The target is MsgA, a virulence protein from Salmonella typhi. The site on it spans helices, strands and loops, with a hydrophobic patch bordered by charged and polar side chains.

Target sequence: MFVELVYDKRNVEGLPGAREIILNELTKRVHQLFPDAQVKVKPMQANALNSDCTKTEKERLHRMLEEMFEEADMWLVAE

The binder is an antibody Fv, which starts as: VH: QITLKESGPTLVKPTQTLTLTCTFSGFSLDTPFSGMSWIRQPPGKALEWLALIAGSGGKLNNPSLKSRLTVTKDTSKNQVVLTMTNMDPVDTATYYCARLKFLGAQFYWGQGTLVTVSS VL: DIQMTQSPSSLSTSVGDRVTITCRASQGIGKLLAWYQQKPGKAPKLLIYESDVAHSGVASRFSGSGSGTDFTFTISSLQPEDVATYFCQQYISDSYTFGQGTKLEIK

Computed backbone of the complex, before any changes:
């Protein structure tokens, strides 16, 4: 299984190392659901989830992403 | 529990400026990738997206209305404000605020407020 | 601006029938398309996002499919409470345009 998060980089302008911060948190949360998944992030000008998962797995990933970004104040911060 | 509520005048005269406030609760608009949209719907017609303000402070306006629209937020009051200048009877519509989540769709909508533009 | 064209504009059919509504984008939008249901006098309600992902709590009879420019929304077995207007919306570009809507009625 692979999980690629495309994220709009305009949301993190002025945050040094944003890509690595997002990758690390996404990897942690994805591995709680799918321990063997390959996790990637891609800065673009849109937000999207790309994966080869089943529909049920995709729904689980979307629920996790909702929670992850609701909590962004806790993890999406300068180190 | 997420709530959104639009407030402002229900009747506006042509050429006046409309100011609408969206008061929300149950979420933060300061988190990155959060956002709030304004959408309107003339009676019996299609939805039209007007503007967006992101948690990062980024703003987008519908290009066909760009010079008429201003969107701001006051996160200490949990409010987003839309200002629309030079109102005309064709701007009569129900105005909604709606919350965007990370993936961009409008997940939660206010009940809407009807604004009538008439002499 | 990316134009969104829905078809049909209106539809009248029977309880239990399969309903299909299509939405076409004027240029590629990947899977960044949502479907909304709006009942008379109410705000729109999100049903489907990312073309085929059901929002939490949405009945299983509602589904979506498609990518690129051609998208389909399906109600597998129409229920009386599904009488509404349905809208698609693209959210890949900074214009966030909606389709013109499809009014669904029961015969």
């Amino acid at each position: 299984m692979f999980v690629e998060l495309v994220y709009d980089k305009r949301n993190v302008e002025g945050l040094p190392g944003a890509r690595e911060i997002i990758l690390n948190e996404l990897t942690k949360r994805v591995h709680q659901l799918f321990p063997d998944a390959q996790v990637k992030v891609k800065p673009m000008q849109a937000n999207a989830l790309n994966s080869d998962c089943t529909k049920t797995e995709k729904e689980r990933l979307h629920r996790m992403l909702e929670e992850m970004f609701e909590e962004a104040d806790m993890w999406l911060v300068a180190e | 529990q997420i709530t959104l509520k639009e407030s402002g005048p229900t009747l506006v005269k042509p050429t006046q400026t409309l100011t609408l406030t969206c008061t929300f609760s149950g979420f933060s608009l300061d988190t990155p990738f959060s956002g709030m949209s304004w959408i309107r719907q003339p009676p019996g017609k299609a939805l039209e997206w007007l503007a967006l303000i992101a948690g990062s402070g980024g703003k987008l306006n519908n290009p066909s209305l760009k010079s008429r629209l201003t969107v701001t937020k006051d996160t200490s009051k949990n409010q987003v404000v839309l200002t629309m200048t030079n109102m005309d009877p064709v701007d009569t519509a129900t105005y909604y605020c709606a919350r965007l989540k990370f993936l961009g769709a409008q997940f939660y909508w206010g009940q809407g407020t009807l604004v009538t533009v008439s002499s | 601006d990316i134009q969104m064209t829905q078809s049909p504009s209106s539809l009248s059919t029977s309880v239990g029938d399969r309903v299909t509504i299509t939405c076409r984008a004027s240029q590629g939008i990947g899977k960044l398309l949502a479907w909304y249901q709006q009942k008379p006098g109410k705000a729109p309600k999100l049903l489907i996002y990312e073309s085929d992902v059901a929002h939490s709590g949405v009945a299983s009879r509602f589904s979506g499919s498609g990518s690129g420019t051609d998208f389909t929304f399906t109600i597998s077995s129409l229920q009386p409470e599904d009488v509404a207007t349905y809208f698609c919306q693209q959210y890949i570009s900074d214009s966030y345009t909606f389709g013109q809507g499809t009014k669904l009625e029961i015969k």

All structures here are models, and all effects on binding are computed estimates that no experiment has tested. Numbering is sequential along each chain, with no antibody scheme applied. Binder residues are marked VH or VL, and unmarked residues belong to the target.

At the start, VH F33 and VH F102 lie against the patch around target Y7 and F69. Nearby, VH R99, VH K101, VL D52 and VL D94 form salt bridges with E70, E66, K58 and R10, respectively. Each candidate is made from the best design so far, called the parent, and is compared with it.

## Candidate 1

Does combining F to G at VH position 102, A to L at VL position 54 and S to P at VL position 95 give better affinity than the parent has? No, predicted affinity is far poorer, and the parent stays.

In CDR-H3, VH F102 rests against L5, Y7, N47 and F69, whereas glycine keeps only the backbone hydrogen bond to N47. VL L54 preserves a backbone bond to R63, and VL position 95 has no steady contact either way. The missing ring is the likeliest cause, though this candidate does not isolate it.

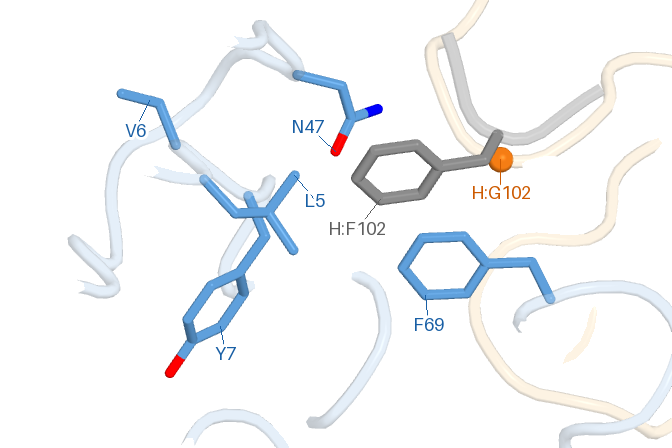
F to G at VH position 102, with the old side chain in gray, the new residue in orange and target L5, V6, Y7, N47 and F69 in blue. Only one of the repeated predictions is pictured each time, with dashes for its possible hydrogen bonds; a bond that most other predictions lack is treated as absent in the text.

## Candidate 2

What is the call on T to W at VH position 31, F to I at VH position 102 and V to N at VL position 53: keep, cut, or indifferent? Cut; predicted binding worsens.

VH I102 holds N47 and F69 and reaches E66, but loses L5 and Y7, suggesting that a shorter, branched hydrophobe cannot replace the ring. VH W31 adds contact with E70, while VL N53 gives up K58. Their separate effects are unknown.

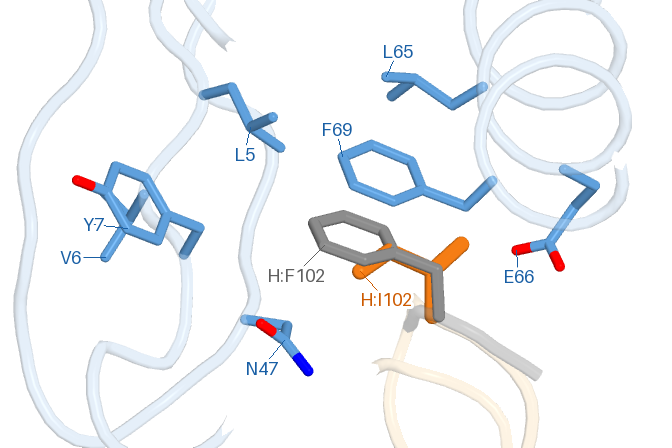
F to I at VH position 102, near target L5, Y7, N47, E66 and F69.

## Candidate 3

Is the candidate with K to A at VH position 101, H to Q at VL position 55 and D to E at VL position 94 predicted to bind more strongly? No, it appears to bind more weakly and is dropped.

Alanine removes the salt bridge from VH K101 to E66. In CDR-L3, VL E94 loses the bridge to R10 despite keeping its charge, and VL Q55 loses a faint touch on R63. The lost charge pairs plausibly account for the decline.

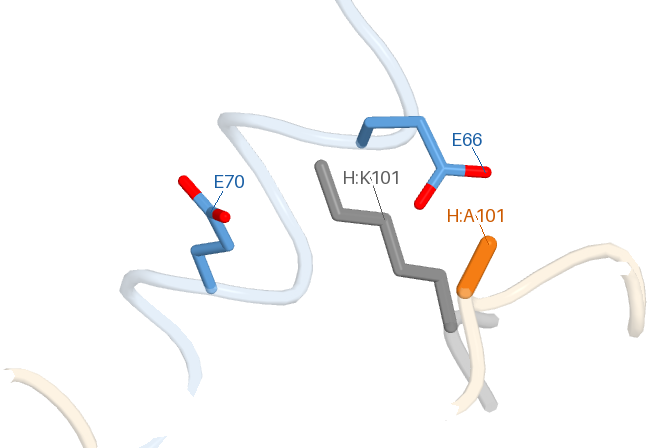
K to A at VH position 101, beside target E66 and E70.

## Candidate 4

Would F to G at VH position 102, alone, make the binder hold the target less well than the parent does? Yes, far less well by prediction, so the parent stays.

The model settles on no reliable arrangement of this complex, so its contacts cannot be read. Glycine removes the ring that met L5, Y7, N47 and F69 and may also loosen the loop. This mutation suffices for a loss like that of candidate 1.

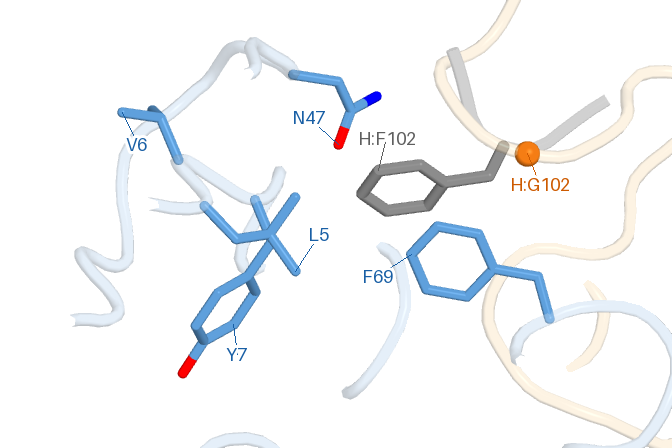
F to G at VH position 102, with target L5, V6, Y7, N47 and F69.

## Candidate 5

Would you expect F to G at VH position 102, K to S at VL position 31 and L to H at VL position 32 to destabilise the complex? Yes, the modelled complex is destabilised, and the set is discarded.

VH G102 again keeps only its backbone bond to N47. In CDR-L1, VL S31 removes a positive charge near K58, while VL H32 meets A48 and hydrogen bonds to the N47 backbone. These may soften the loss, which is smaller than with glycine alone.

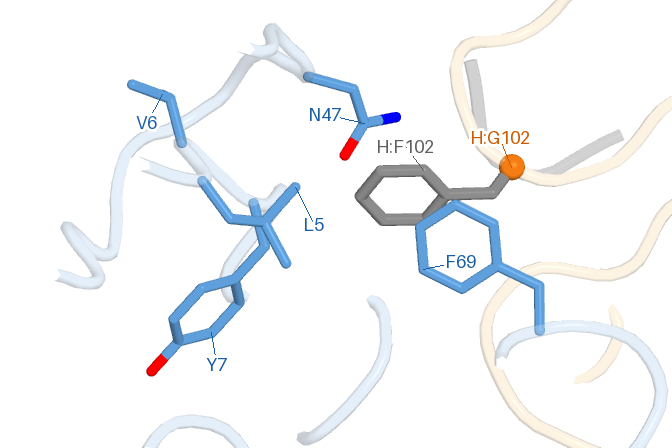
F to G at VH position 102, facing target L5, V6, Y7, N47 and F69.

## Candidate 6

Do T to N at VH position 31, K to L at VH position 101 and L to H at VL position 32 give better affinity than the parent has? Yes, predicted affinity is better, and all three enter the new parent.

VH L101 trades the E66 salt bridge for packing along E66, F69 and E70, so a sizeable nonpolar side chain seems able to replace the charge pair. VH N31 exchanges contact with D73 for a hydrogen bond to the F69 backbone. VL H32 settles against A48, which leucine only grazed. No single mutation can take the credit.

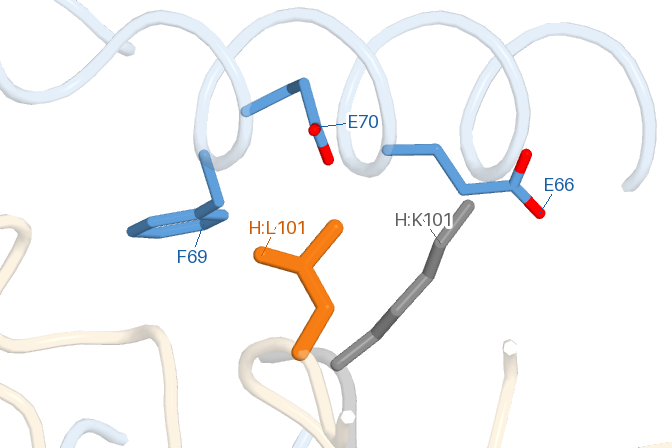
K to L at VH position 101, alongside target E66, F69 and E70.

## Candidate 7

Keep, cut, or indifferent for this VH set: F to W at position 33, R to T at position 99 and F to H at position 107? Cut; modelled binding worsens.

VH T99 loses the salt bridge to E70, and VH H107 only brushes E66, where phenylalanine sat snugly. In CDR-H1, VH W33 retains most of the hydrophobic patch and bonds to N47, but leaves I22. A looser fit on the acidic helix may explain the result, though tryptophan could contribute.

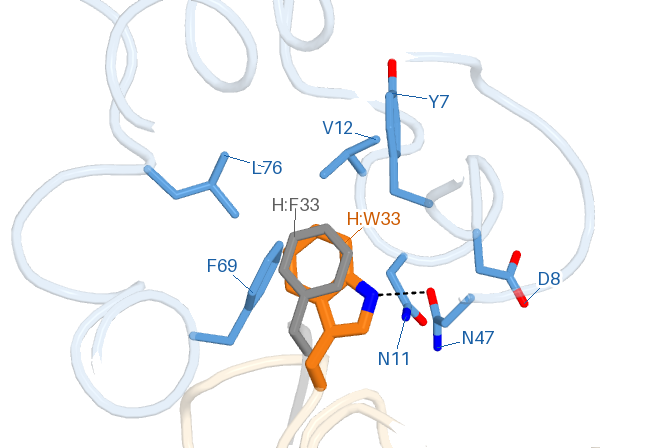
F to W at VH position 33, among target Y7, N11, V12, N47, F69 and L76.

## Candidate 8

Is the candidate with A to R at VH position 54 predicted to bind more strongly? Yes, it appears to, and it becomes the parent.

In CDR-H2, alanine skims N11, and arginine merely skims N11 and N47. On the other chain, VL A54 loses its backbone bond to R63. These contacts do not explain the gain.

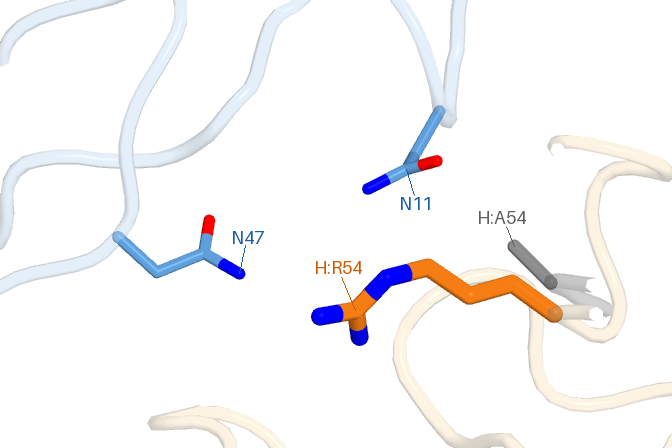
A to R at VH position 54, near target N11 and N47.

## Candidate 9

Would this parent bind less well with F to G at VH position 102? Yes, it is predicted to bind less well, so phenylalanine stays.

Glycine loses L5 and Y7 and hardly reaches N47 or F69. VH F33 also shifts from Y7, N11 and V12 toward A72 and W75, which suggests that the VH F102 ring helps seat the neighbouring loop.

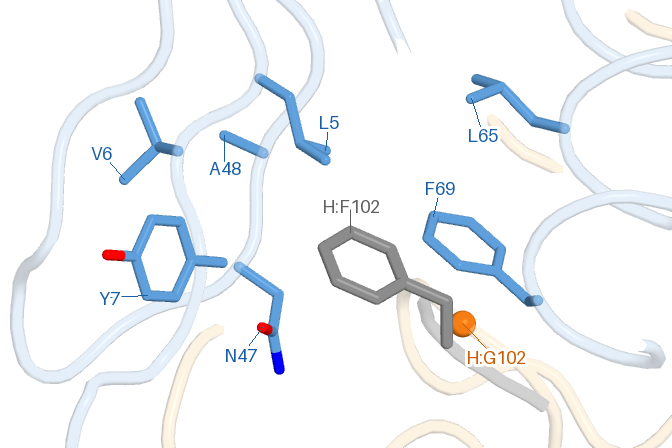
F to G at VH position 102, with target L5, Y7, N47, L65 and F69.

## Candidate 10

Would you expect L to V at VH position 103 to destabilise the complex? Yes, the prediction is a large destabilisation, and leucine is retained.

This CDR-H3 leucine nestles against N47, A48 and L65, while valine makes only glancing contact with N47. VH F33 also loses Y7. Valine is shorter and branches closer to the backbone, so it probably cannot span the space between target strand and helix.

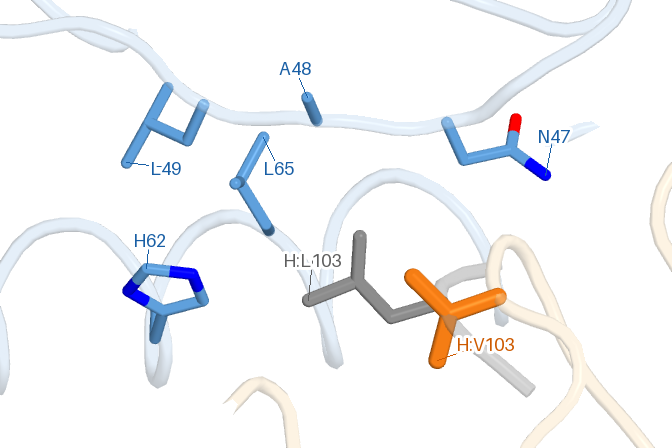
L to V at VH position 103, beside target N47, A48, L49, H62 and L65.

## Candidate 11

Does F to S at VH position 102 give better affinity than the parent has? No, computed affinity is poorer, and the parent stands.

Serine still touches F69 but gives up L5, Y7 and N47. VH F33 again leaves Y7, N11 and V12. A small polar side chain seems a poor match for this largely nonpolar surface.

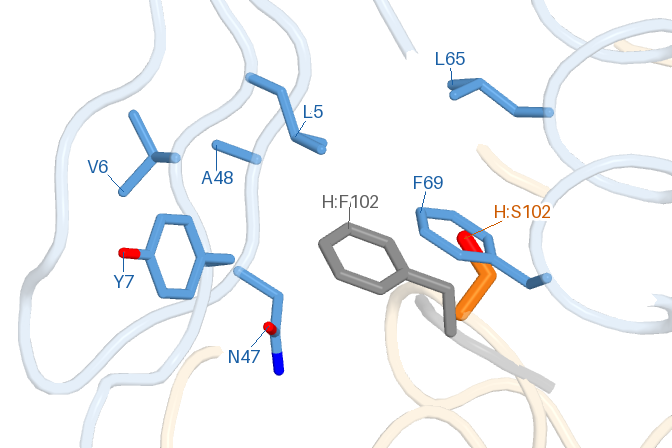
F to S at VH position 102, near target L5, Y7, N47, L65 and F69.

## Candidate 12

What is the call on F to Y at VH position 107: keep, cut, or indifferent? Keep; predicted binding improves, making this the parent.

The CDR-H3 phenylalanine lay against E66, whereas tyrosine lies against E70 and hydrogen bonds to it. The likely advantage is that the ring survives while its new hydroxyl offers a donor to an acidic neighbour.

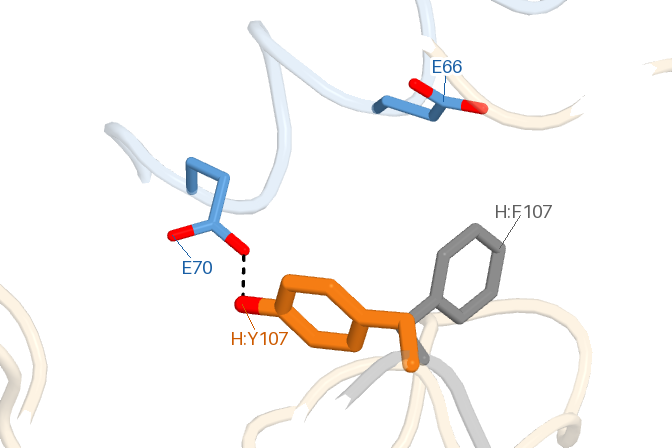
F to Y at VH position 107, beside target E66 and E70.

## Candidate 13

Is the candidate with S to Y at VH position 28 predicted to bind more strongly? No, it probably binds more weakly, though the prediction is uncertain, and it is set aside.

Either residue at this CDR-H1 position only grazes D73. Elsewhere, despite some new packing, VH R99 loses its bridge to E70 and VH L103 loses N47 and A48. Any harm may therefore be indirect.

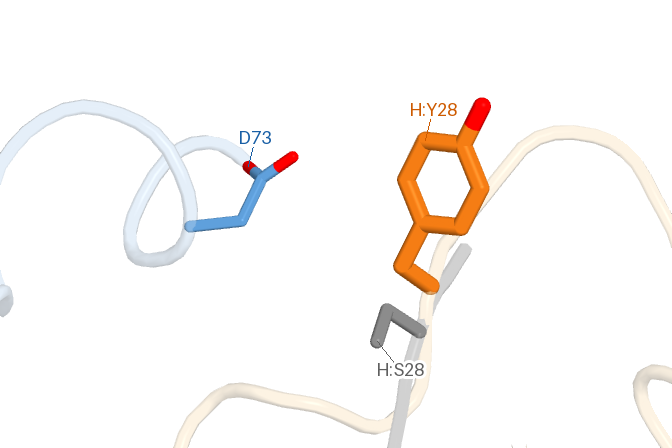
S to Y at VH position 28, near target D73.

## Candidate 14

Would a candidate with D to T at position 30, F to G at position 102 and L to V at position 103, all in VH, bind less well than the parent? Yes, it is expected to bind far less well, and none is kept.

VH T30 gains a hydrogen bond to D73. However, VH G102 loses L5 and Y7, and VH V103 no longer reaches L65. Each of these CDR-H3 mutations is unfavourable alone, so they probably outweigh the new bond.

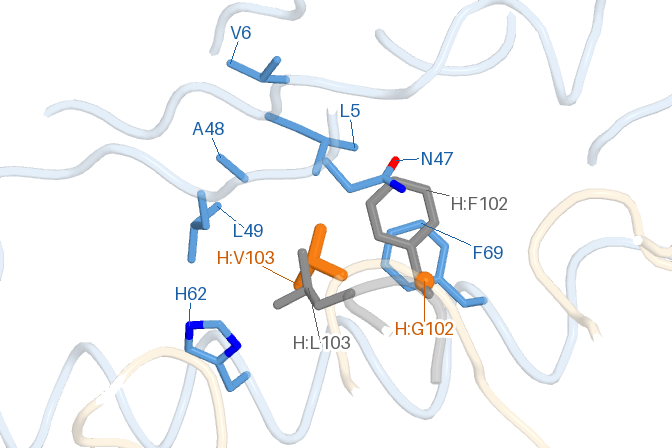
L to V at VH position 103 and F to G at VH position 102, with target L5, N47, A48, H62 and F69.

## Candidate 15

Would you expect F to Q at VH position 102 to destabilise the complex? Yes, the complex is predicted to be less stable, and the parent remains.

Glutamine hydrogen bonds to N47 and the V6 backbone and still meets F69, but loses L5 and Y7. VH F33 also leaves Y7 and I22. Added polar bonds apparently do not repay the lost aromatic packing.

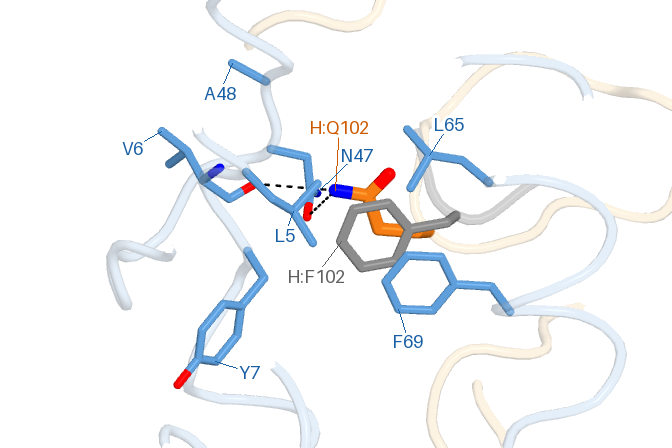
F to Q at VH position 102, among target L5, V6, Y7, N47 and F69.

## Candidate 16

Does G to L at VH position 58 give better affinity than the parent has? Yes, predicted affinity is better, and leucine is carried forward.

Glycine at this CDR-H2 position makes no lasting contact. Leucine leans on R10, and the salt bridge from VL D94 to R10 returns, although VH F33 loses I22. The leucine may support the nonpolar stem of the arginine and so position its charged tip.

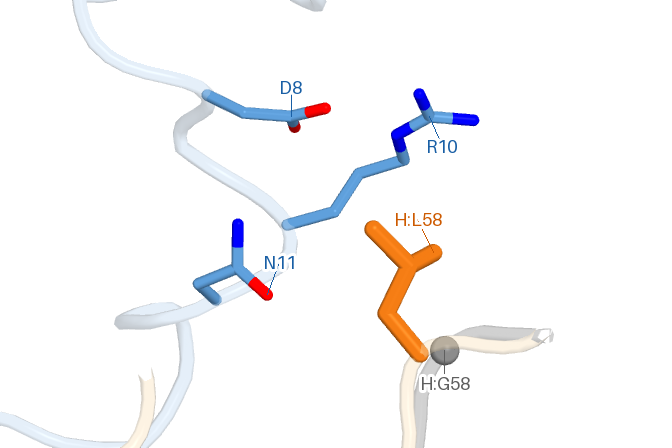
G to L at VH position 58, near target D8, R10 and N11.

## Candidate 17

Keep, cut, or indifferent for K to S at VL position 31? Indifferent; predicted binding is about flat, so the parent stays.

Serine loses the hydrogen bond from this CDR-L1 lysine to the L49 backbone, and VH F102 and VH L103 lose backbone bonds to E66. Meanwhile VL Y49, VL E50 and VL D52 gain hydrogen bonds with E66, K58 and K55, respectively. The changes may roughly cancel.

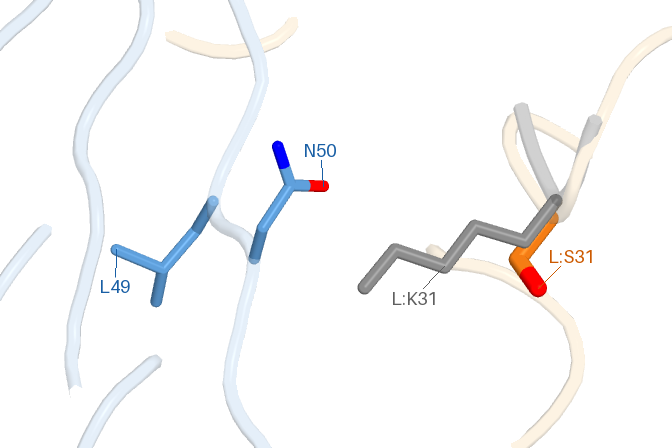
K to S at VL position 31, beside target L49 and N50.

## What the predictions favour

The best design is candidate 16, predicted to bind far better than the start. It carries N31, R54, L58, L101 and Y107 in VH, and H32 in VL.

Final sequence: VH: QITLKESGPTLVKPTQTLTLTCTFSGFSLDNPFSGMSWIRQPPGKALEWLALIRGSGLKLNNPSLKSRLTVTKDTSKNQVVLTMTNMDPVDTATYYCARLLFLGAQYYWGQGTLVTVSS VL: DIQMTQSPSSLSTSVGDRVTITCRASQGIGKHLAWYQQKPGKAPKLLIYESDVAHSGVASRFSGSGSGTDFTFTISSLQPEDVATYFCQQYISDSYTFGQGTKLEIK

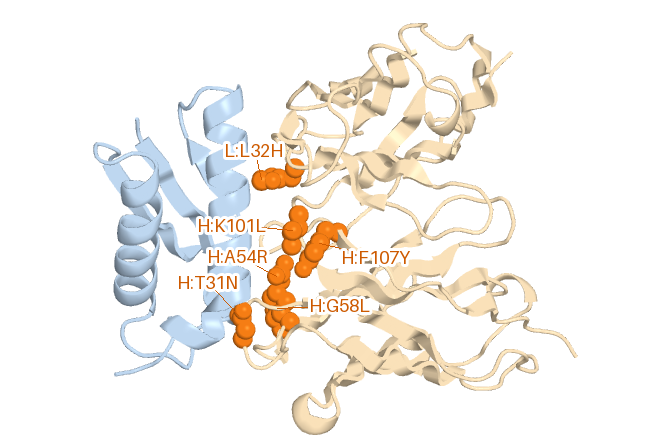
The whole final complex, with the target in pale blue, the binder in pale orange and side chains that differ from the start as orange spheres.

The predictions favour a hydrophobic centre built on CDR-H3. At VH position 102 they prefer phenylalanine, whose ring reaches L5, Y7 and F69, and at VH position 103 leucine, which spans N47, A48 and L65. VH F33 covers the adjoining patch at Y7, V12, F69 and L76, although no candidate tests it alone.

Around that centre, they favour a tyrosine at VH position 107 to hydrogen bond with E70, a leucine at VH position 58 against R10 and, for unclear reasons, an arginine at VH position 54. VH N31, VH L101 and VL H32 are supported only as a group. The best design also retains salt bridges from VH R99 to E70, VL D52 to K58 and VL D94 to R10, while VL position 31 accepts lysine or serine.

Above all, the predictions argue against smaller or polar replacements for VH F102, even ones that add hydrogen bonds, and against shortening VH L103. More tentatively, they disfavour giving up a salt bridge without new packing in its place.